# Shaping a minibinder for a MaoC-like protein

The target is a MaoC-like domain-containing protein from Actinomycetota; the sequence shown may be just one domain. Its binding site combines an exposed strand edge, a largely hydrophobic helical surface and neighbouring loops that carry charged residues.

Target sequence: MEIGISAEHSAVVSADIITAYAQLSGDHNPIHEDAEYAANTRFGHPVAHGMLVAGYVQTALTKLVAPGGVSTSYQFDLLAPAFEGAAITAHAVCAQLDPVAHRAMFAITVVDDTTRKQLISGSAVVAFPKGEK

Starting minibinder, 63 residues: GEFNFDGMLGPLKEIRTRRSSPTDPFVEIELIAEDGRTLRLRVPAEMAEETLRSFVRVLERLQ

Computed backbone of the complex, before any changes:
């Protein structure tokens, strides 16, 4: 593990993915799945579950820290929703390393690839087993 | 896979909310899992209630 290592994960948050996530998680809030319902909210269009979008951050982190790394804390600024159909990219970059504590801190962003809008910014702390470099 | 939510948090132990001042445009929400892992969210104040409900519903479902 070293400062500056990075990974990303890109996805299209399609209606099919939102429905699959709703079934898996049990979160069937109509703001996510019902276009007529969503049209009557301030969003105007269905939005992805916040946890679905945040889960792409963990997907990117896993590419860097598996096996052995365990994410122990997250801090996210939720700047804008991911609308149904958005192409998004999660980025993770190792920003700080504490070899004595066996921990790394990653800088996190999620962006909408079409609008270039930042949807999430923040950080995550990953702990490593004793004996990891 | 295409999405990965299983690694974030498990069952919740505590939820804390905080706004530094009445005029702060952001609300902080802290979700603390039974295993000690945490998720801290900073969200526009006008979205805070909806965001909190969404995250709690999903996290409770995944336990």
């Amino acid at each position: 593990m070293e400062i500056g290592i990075s990974a990303e994960h890109s996805a299209v948050v399609s209606a099919d993915i939102i429905t699959a996530y709703a079934q898996l998680s049990g979160d069937h809030n109509p703001i996510h799945e019902d276009a007529e319902y969503a049209a009557n909210t301030r969003f105007g269009h269905p939005v992805a579950h916040g946890m679905l979008v945040a889960g792409y951050v963990q997907t990117a982190l896993t590419k860097l820290v598996a096996p052995g790394g365990v994410s122990t804390s997250y801090q996210f600024d939720l700047l804008a929703p991911a609308f149904e159909g958005a192409a998004i990219t999660a980025h993770a970059v190792c920003a700080q390393l504490d070899p004595v504590a066996h921990r790394a801190m990653f800088a996190i962003t999620v962006v909408d690839d079409t609008t270039r809008k930042q949807l999430i910014s923040g950080s995550a702390v990953v702990a490593f087993p004793k004996g990891e470099k | 896979g295409e999405f990965n939510f299983d690694g974030m948090l498990g069952p919740l132990k505590e939820i804390r909310t905080r706004r530094s001042s009445p005029t702060d445009p952001f609300v902080e929400i802290e979700l603390i899992a039974e295993d000690g892992r945490t998720l801290r969210l900073r969200v526009p104040a006008e979205m805070a209630e909806e965001t909190l409900r969404s995250f709690v519903r999903v996290l409770e479902r995944l336990q």

At the start, the binder's third strand pairs with the target strand from Thr72 to Leu78. The binder's N-terminal loop lies against the target helices, and its own helix sits beside target Asp27 and Met51. All structures and changes in binding described here come from computation, not measurement. Each design mutates the baseline, meaning the best design so far.

## 1. F3V and M8E

Together, F3V and M8E are predicted to impair binding severely, so the baseline stands. Binder Phe3 normally rests against target Ile17, Tyr21, Leu52 and Tyr56, and binder Met8 against target Met51, Ala54, Tyr74 and Phe76. The mutant cannot be placed reliably. Shrinking one hydrophobic anchor and putting a charge on another could each be costly.

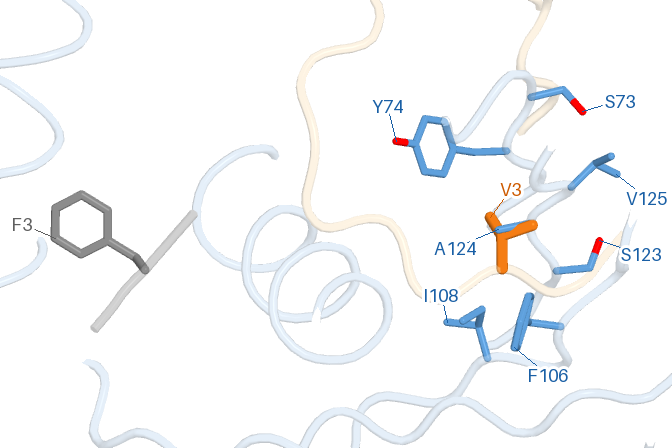
F3V overlaid on the earlier pose, with the old side chain gray, the new one orange and target residues, including Ser73, Tyr74, Phe106 and Ile108, blue. The close-ups each come from a single predicted structure, whose polar contacts are dashed; some don't hold up in repeat predictions, and the text doesn't count them.

## 2. L39I

L39I is predicted to improve binding and enters the baseline. On the binder's pairing strand, either side chain touches target Tyr74 and Phe76, while binder Gly7 loses a backbone hydrogen bond to Tyr74. These contacts do not explain the gain.

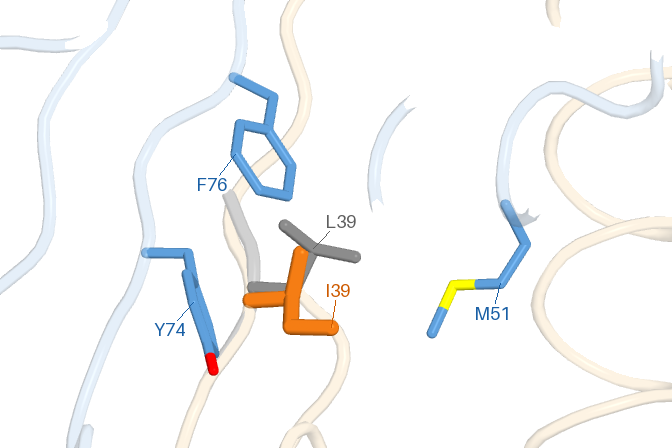
L39I beside target Met51, Tyr74 and Phe76.

## 3. E46W and T51M

The design with E46W and T51M is predicted to bind far more weakly and is dropped. Glu46, in a binder loop, only grazes target Arg42, as Thr51 in the binder helix does target Leu78. Larger side chains may crowd this edge, but the mutant's placement is too uncertain to tell.

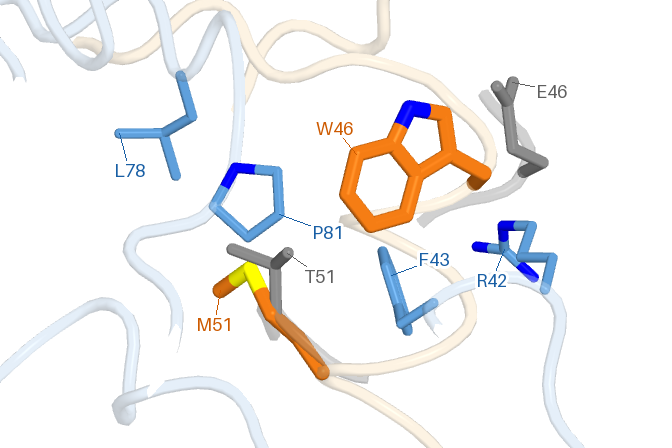
E46W and T51M overlaid on the earlier pose, near target Arg42, Phe43, Leu78 and Pro81.

## 4. F3W

F3W is predicted to boost binding and is carried forward. The tryptophan keeps this loop position's contacts with target Ile17, Tyr21, Leu52 and Tyr56, and adds Gly55. Glycine leaves room on a helix surface, which the larger ring may cover better in this design.

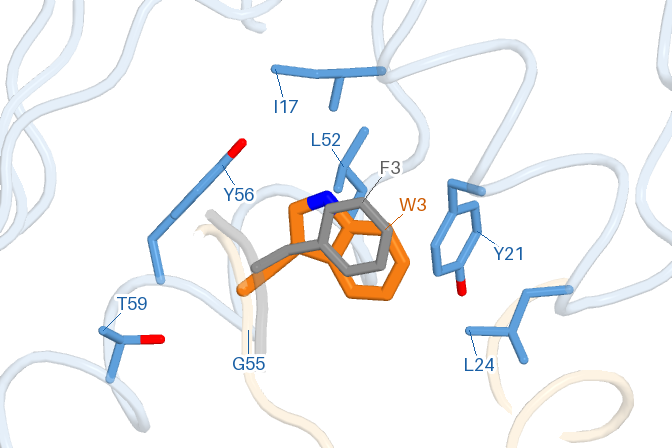
F3W among target Ile17, Tyr21, Leu52, Gly55 and Tyr56.

## 5. M8F

With M8F, the design is predicted to bind more weakly, so methionine stays. Binder Met8 now reaches target Met51, Gln58, Tyr74 and Phe76, whereas phenylalanine meets only Met51. Nearby, binder Phe5 trades target Tyr21 for Tyr74, and binder Trp3 gains a hydrogen bond to the backbone of target Leu52. A flexible chain probably follows this surface better than a rigid ring.

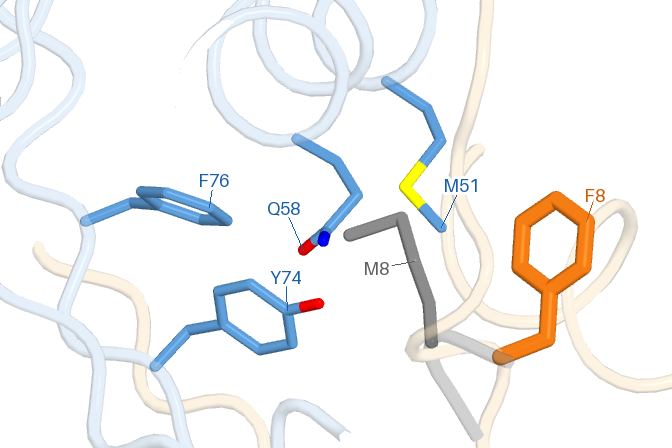
M8F with target Met51, Gln58, Tyr74 and Phe76.

## 6. E46D and S54D

The pair E46D and S54D is predicted to improve binding, and both join the baseline. Binder Asp46 keeps the salt bridge that Glu46 has by now formed with target Arg42.

More changes in the binder helix. Ser54 hydrogen-bonds to target Asp27; Asp54 instead bonds to target Tyr21 and the backbone of Gly50 and Met51, nestling against His49 and Met51. Binder Arg57 also gains contact with target Ser25. Backbone NH groups at the start of a helix are good partners for a carboxylate, which may outweigh repulsion from target Asp27. This design alone cannot divide the credit.

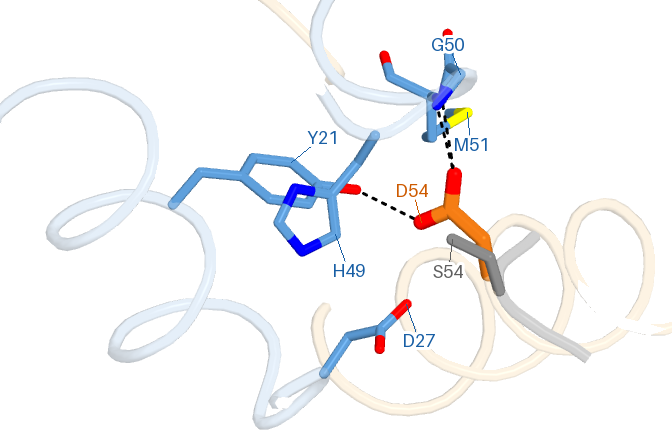
S54D with target Tyr21, Asp27, His49, Gly50 and Met51.

## 7. W3F

The reversal W3F is predicted to leave binding about the same, and Trp3 stays. Both rings now touch target Ile17, Tyr21, Leu52, Gly55 and Tyr56. With phenylalanine covering the same surface, tryptophan's extra size apparently adds little.

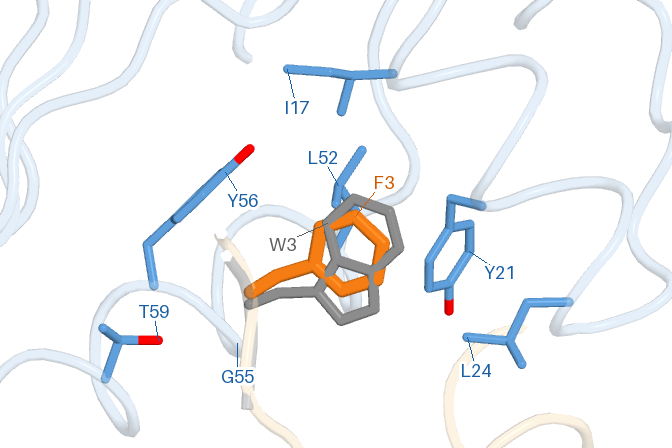
W3F among target Ile17, Tyr21, Leu52, Gly55 and Tyr56.

## 8. E2T

Predicted binding hardly moves with E2T, which is not kept. This binder loop residue switches its backbone hydrogen bond from target Thr59 to His9. Since both contacts use the main chain, the side chain may matter little.

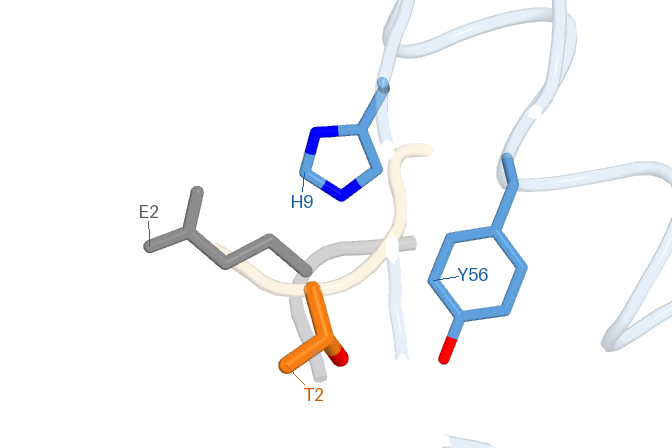
E2T near target His9 and Tyr56.

## 9. I39L

I39L is predicted to have little effect on binding, so Ile39 remains. Leucine keeps target Tyr74 but loses Phe76, and binder Phe55 shifts from target Phe76 to Leu78. Isoleucine's earlier advantage thus seems to depend on the surrounding sequence.

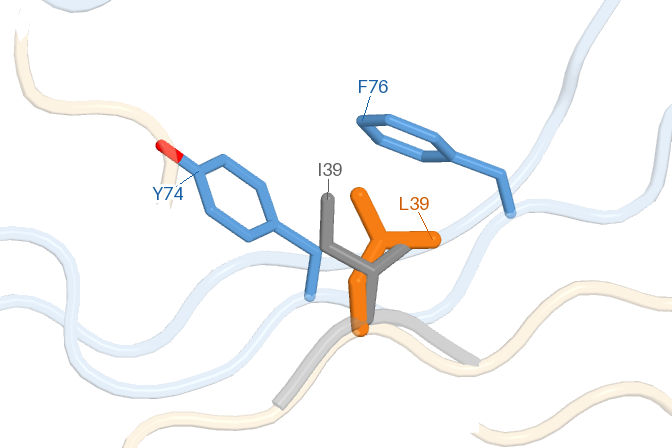
I39L beside target Tyr74 and Phe76.

## 10. E50Y and R57Y

Combining E50Y with R57Y is predicted to diminish binding sharply, and neither is kept. In the binder helix, Glu50 hydrogen-bonds to target Asn29 and His32 despite lying near Asp27, while Arg57 runs along target Ser25, Gly26 and Asp27. No dependable arrangement emerges for the mutant. Bulky rings may fit this polar loop poorly.

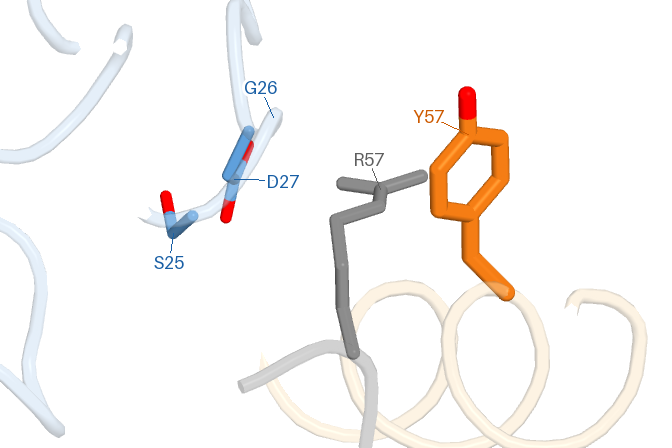
R57Y overlaid on the earlier pose, by target Ser25, Gly26 and Asp27.

## 11. D46E and E50Y

A design carrying D46E and E50Y is predicted to bind far more weakly, leaving the baseline unchanged. Binder Glu46 preserves the salt bridge to target Arg42. Binder Tyr50 touches target Asn29 and Ile31 but lacks glutamate's hydrogen bonds to Asn29 and His32, a plausible source of the loss. Farther away, binder Trp3 loses target Ile17, and binder Asn4 loses its backbone bond to target Gly55 and its contact with Gln58.

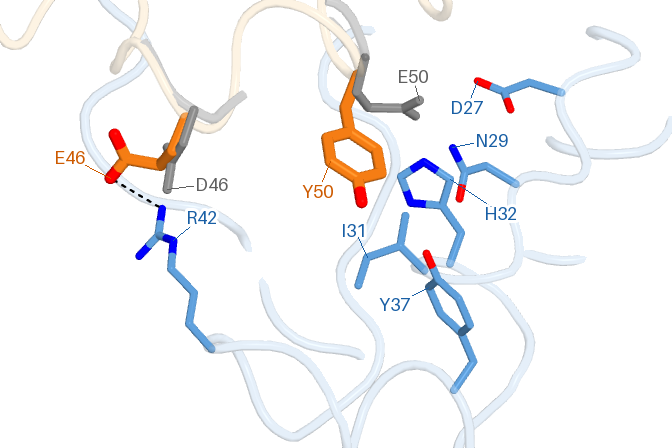
E50Y and D46E with target Asp27, Asn29, Ile31, His32 and Arg42.

## 12. L9Y and D46E

L9Y with D46E is predicted to impair binding, and the pair is set aside. Neither leucine nor tyrosine at binder loop position 9 engages the target consistently. Binder Glu46 retains the salt bridge to target Arg42 but loses close packing there, and binder Trp3 loses target Ile17. These small shifts leave the cause unclear.

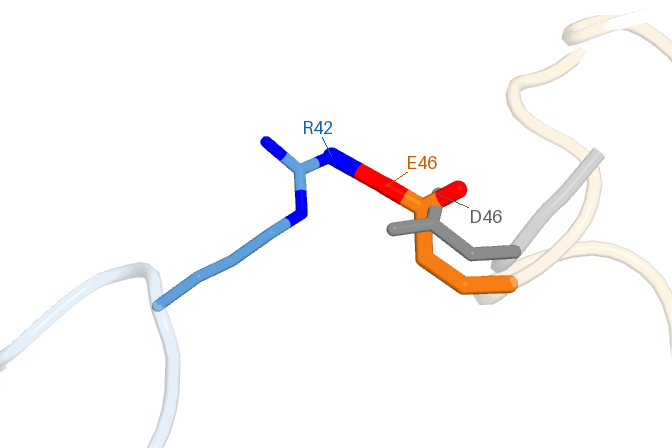
D46E opposite target Arg42.

## 13. D6K and L9P

D6K and L9P together are predicted to boost binding, giving a new baseline. In the binder loop, Asp6 only brushes target Gln58, and Lys6 has no lasting partner. Pro9, unlike leucine, settles against target Tyr74, while binder Arg57 loses target Ser25. Proline restricts the backbone and may steady the loop, though the charge reversal could also contribute.

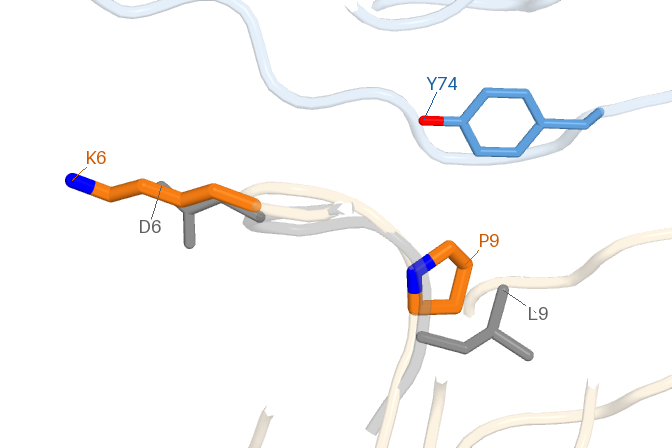
L9P and D6K with target Tyr74.

## 14. F5Y and R42K

With F5Y and R42K, binding is predicted to stay much the same, and neither is adopted. Binder Phe5 touches target Tyr21, Met51 and Gly55; tyrosine keeps only Met51. Binder Lys42, like arginine, pairs through its backbone with target Phe76 and Leu78 and lies against Asp77. Binder Asp54 loses target His49. Lost contacts do not always mean weaker predicted binding.

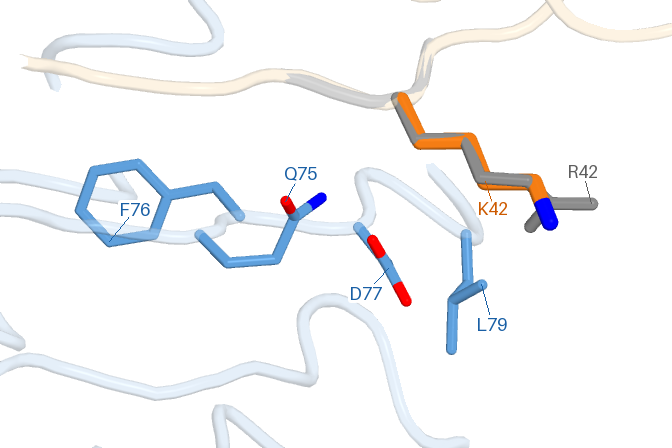
Binder R42K along target Gln75, Phe76, Asp77 and Leu79.

## 15. W3F and D46E

W3F plus D46E is predicted to bind about as tightly as the baseline, which stands. Binder Phe3 contacts target Gly55 in place of Ala20 and keeps tryptophan's other partners. Binder Glu46 only skims target Arg42, and binder Asp54 loses target His49. The salt bridge appears dispensable here.

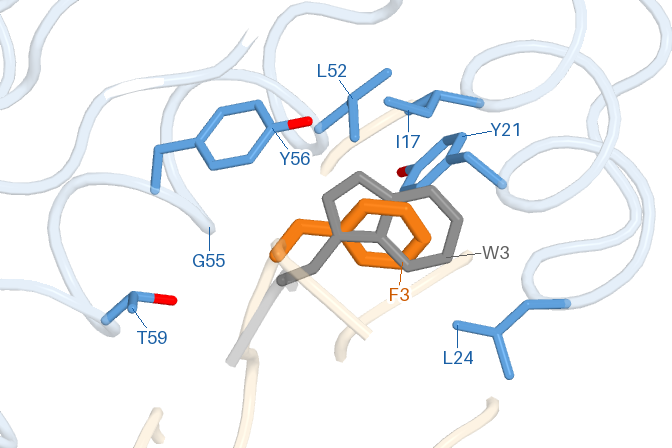
W3F surrounded by target Ile17, Tyr21, Leu52, Gly55 and Tyr56.

## 16. D46E

Alone, D46E is predicted to leave binding essentially unchanged, so Asp46 stays. Either acid forms the salt bridge with target Arg42; binder Phe5 gains target Leu24, and binder Asp54 loses target His49. Although the backgrounds differ, this neutral swap points to S54D as the likely cause of the gain in design 6, and to E50Y and L9Y for the losses in designs 11 and 12.

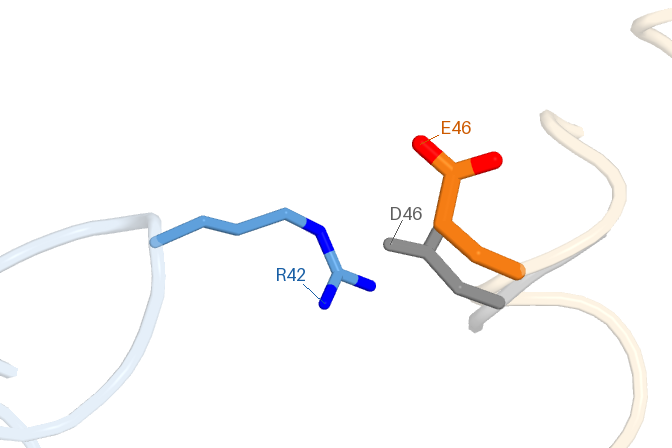
D46E beside target Arg42.

## 17. R42D and D46E

R42D with D46E is predicted to diminish binding greatly, and the baseline holds. Binder Arg42 normally pairs with the target strand and lies against Asp77, while binder Asp46 meets the target's own Arg42. The mutant has no reliable placement. Since D46E alone is neutral, R42D is the likely cause: aspartate would face a like charge and is also a poor strand former.

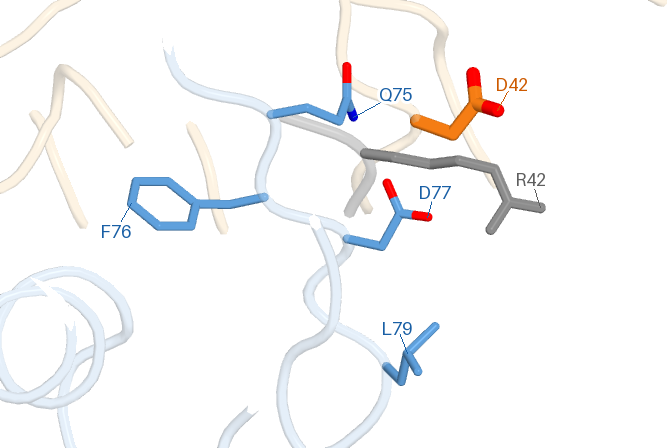
Binder R42D overlaid on the earlier pose, along target Gln75, Phe76, Asp77 and Leu79.

## What the target wants from a binder

Design 13 is the best overall. It carries F3W, D6K, L9P, L39I, E46D and S54D, and is predicted to bind far more tightly than the start, with a confidently modelled interface.

Final sequence: GEWNFKGMPGPLKEIRTRRSSPTDPFVEIELIAEDGRTIRLRVPADMAEETLRDFVRVLERLQ

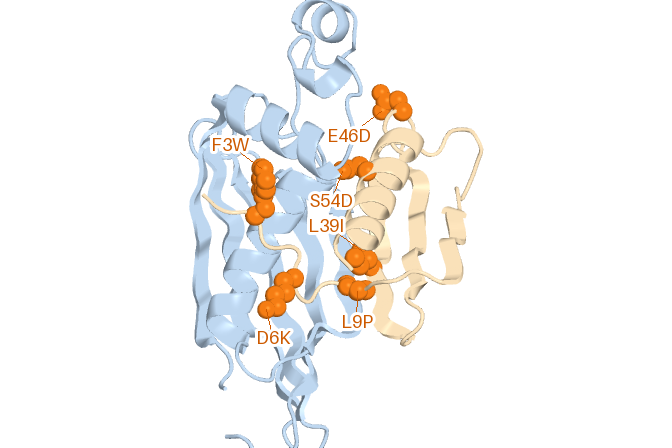
The final complex, with the target pale blue, the binder pale orange and side chains that differ from the start as orange spheres.

The predictions favor a binder strand whose residues 38, 40 and 42 make backbone hydrogen bonds along target Thr72 to Leu78. Isoleucine or leucine suits binder position 39, and arginine or lysine suits position 42, opposite target Asp77.

In the binder loop, they favor an aromatic ring at 3, flexible methionine at 8, and Lys6 with Pro9. In the binder helix, they favor hydrogen-bond acceptors: Asp54 for target Tyr21 and the Gly50–Met51 backbone, and Glu50 for target Asn29 and His32. Either acid serves at binder position 46.

The predictions argue against phenylalanine at binder position 8 and, by inference, tyrosine at 9 or 50 and aspartate at 42. They also strongly disfavor F3V with M8E, E46W with T51M, and E50Y with R57Y, though each mutation's share within those pairs is unresolved.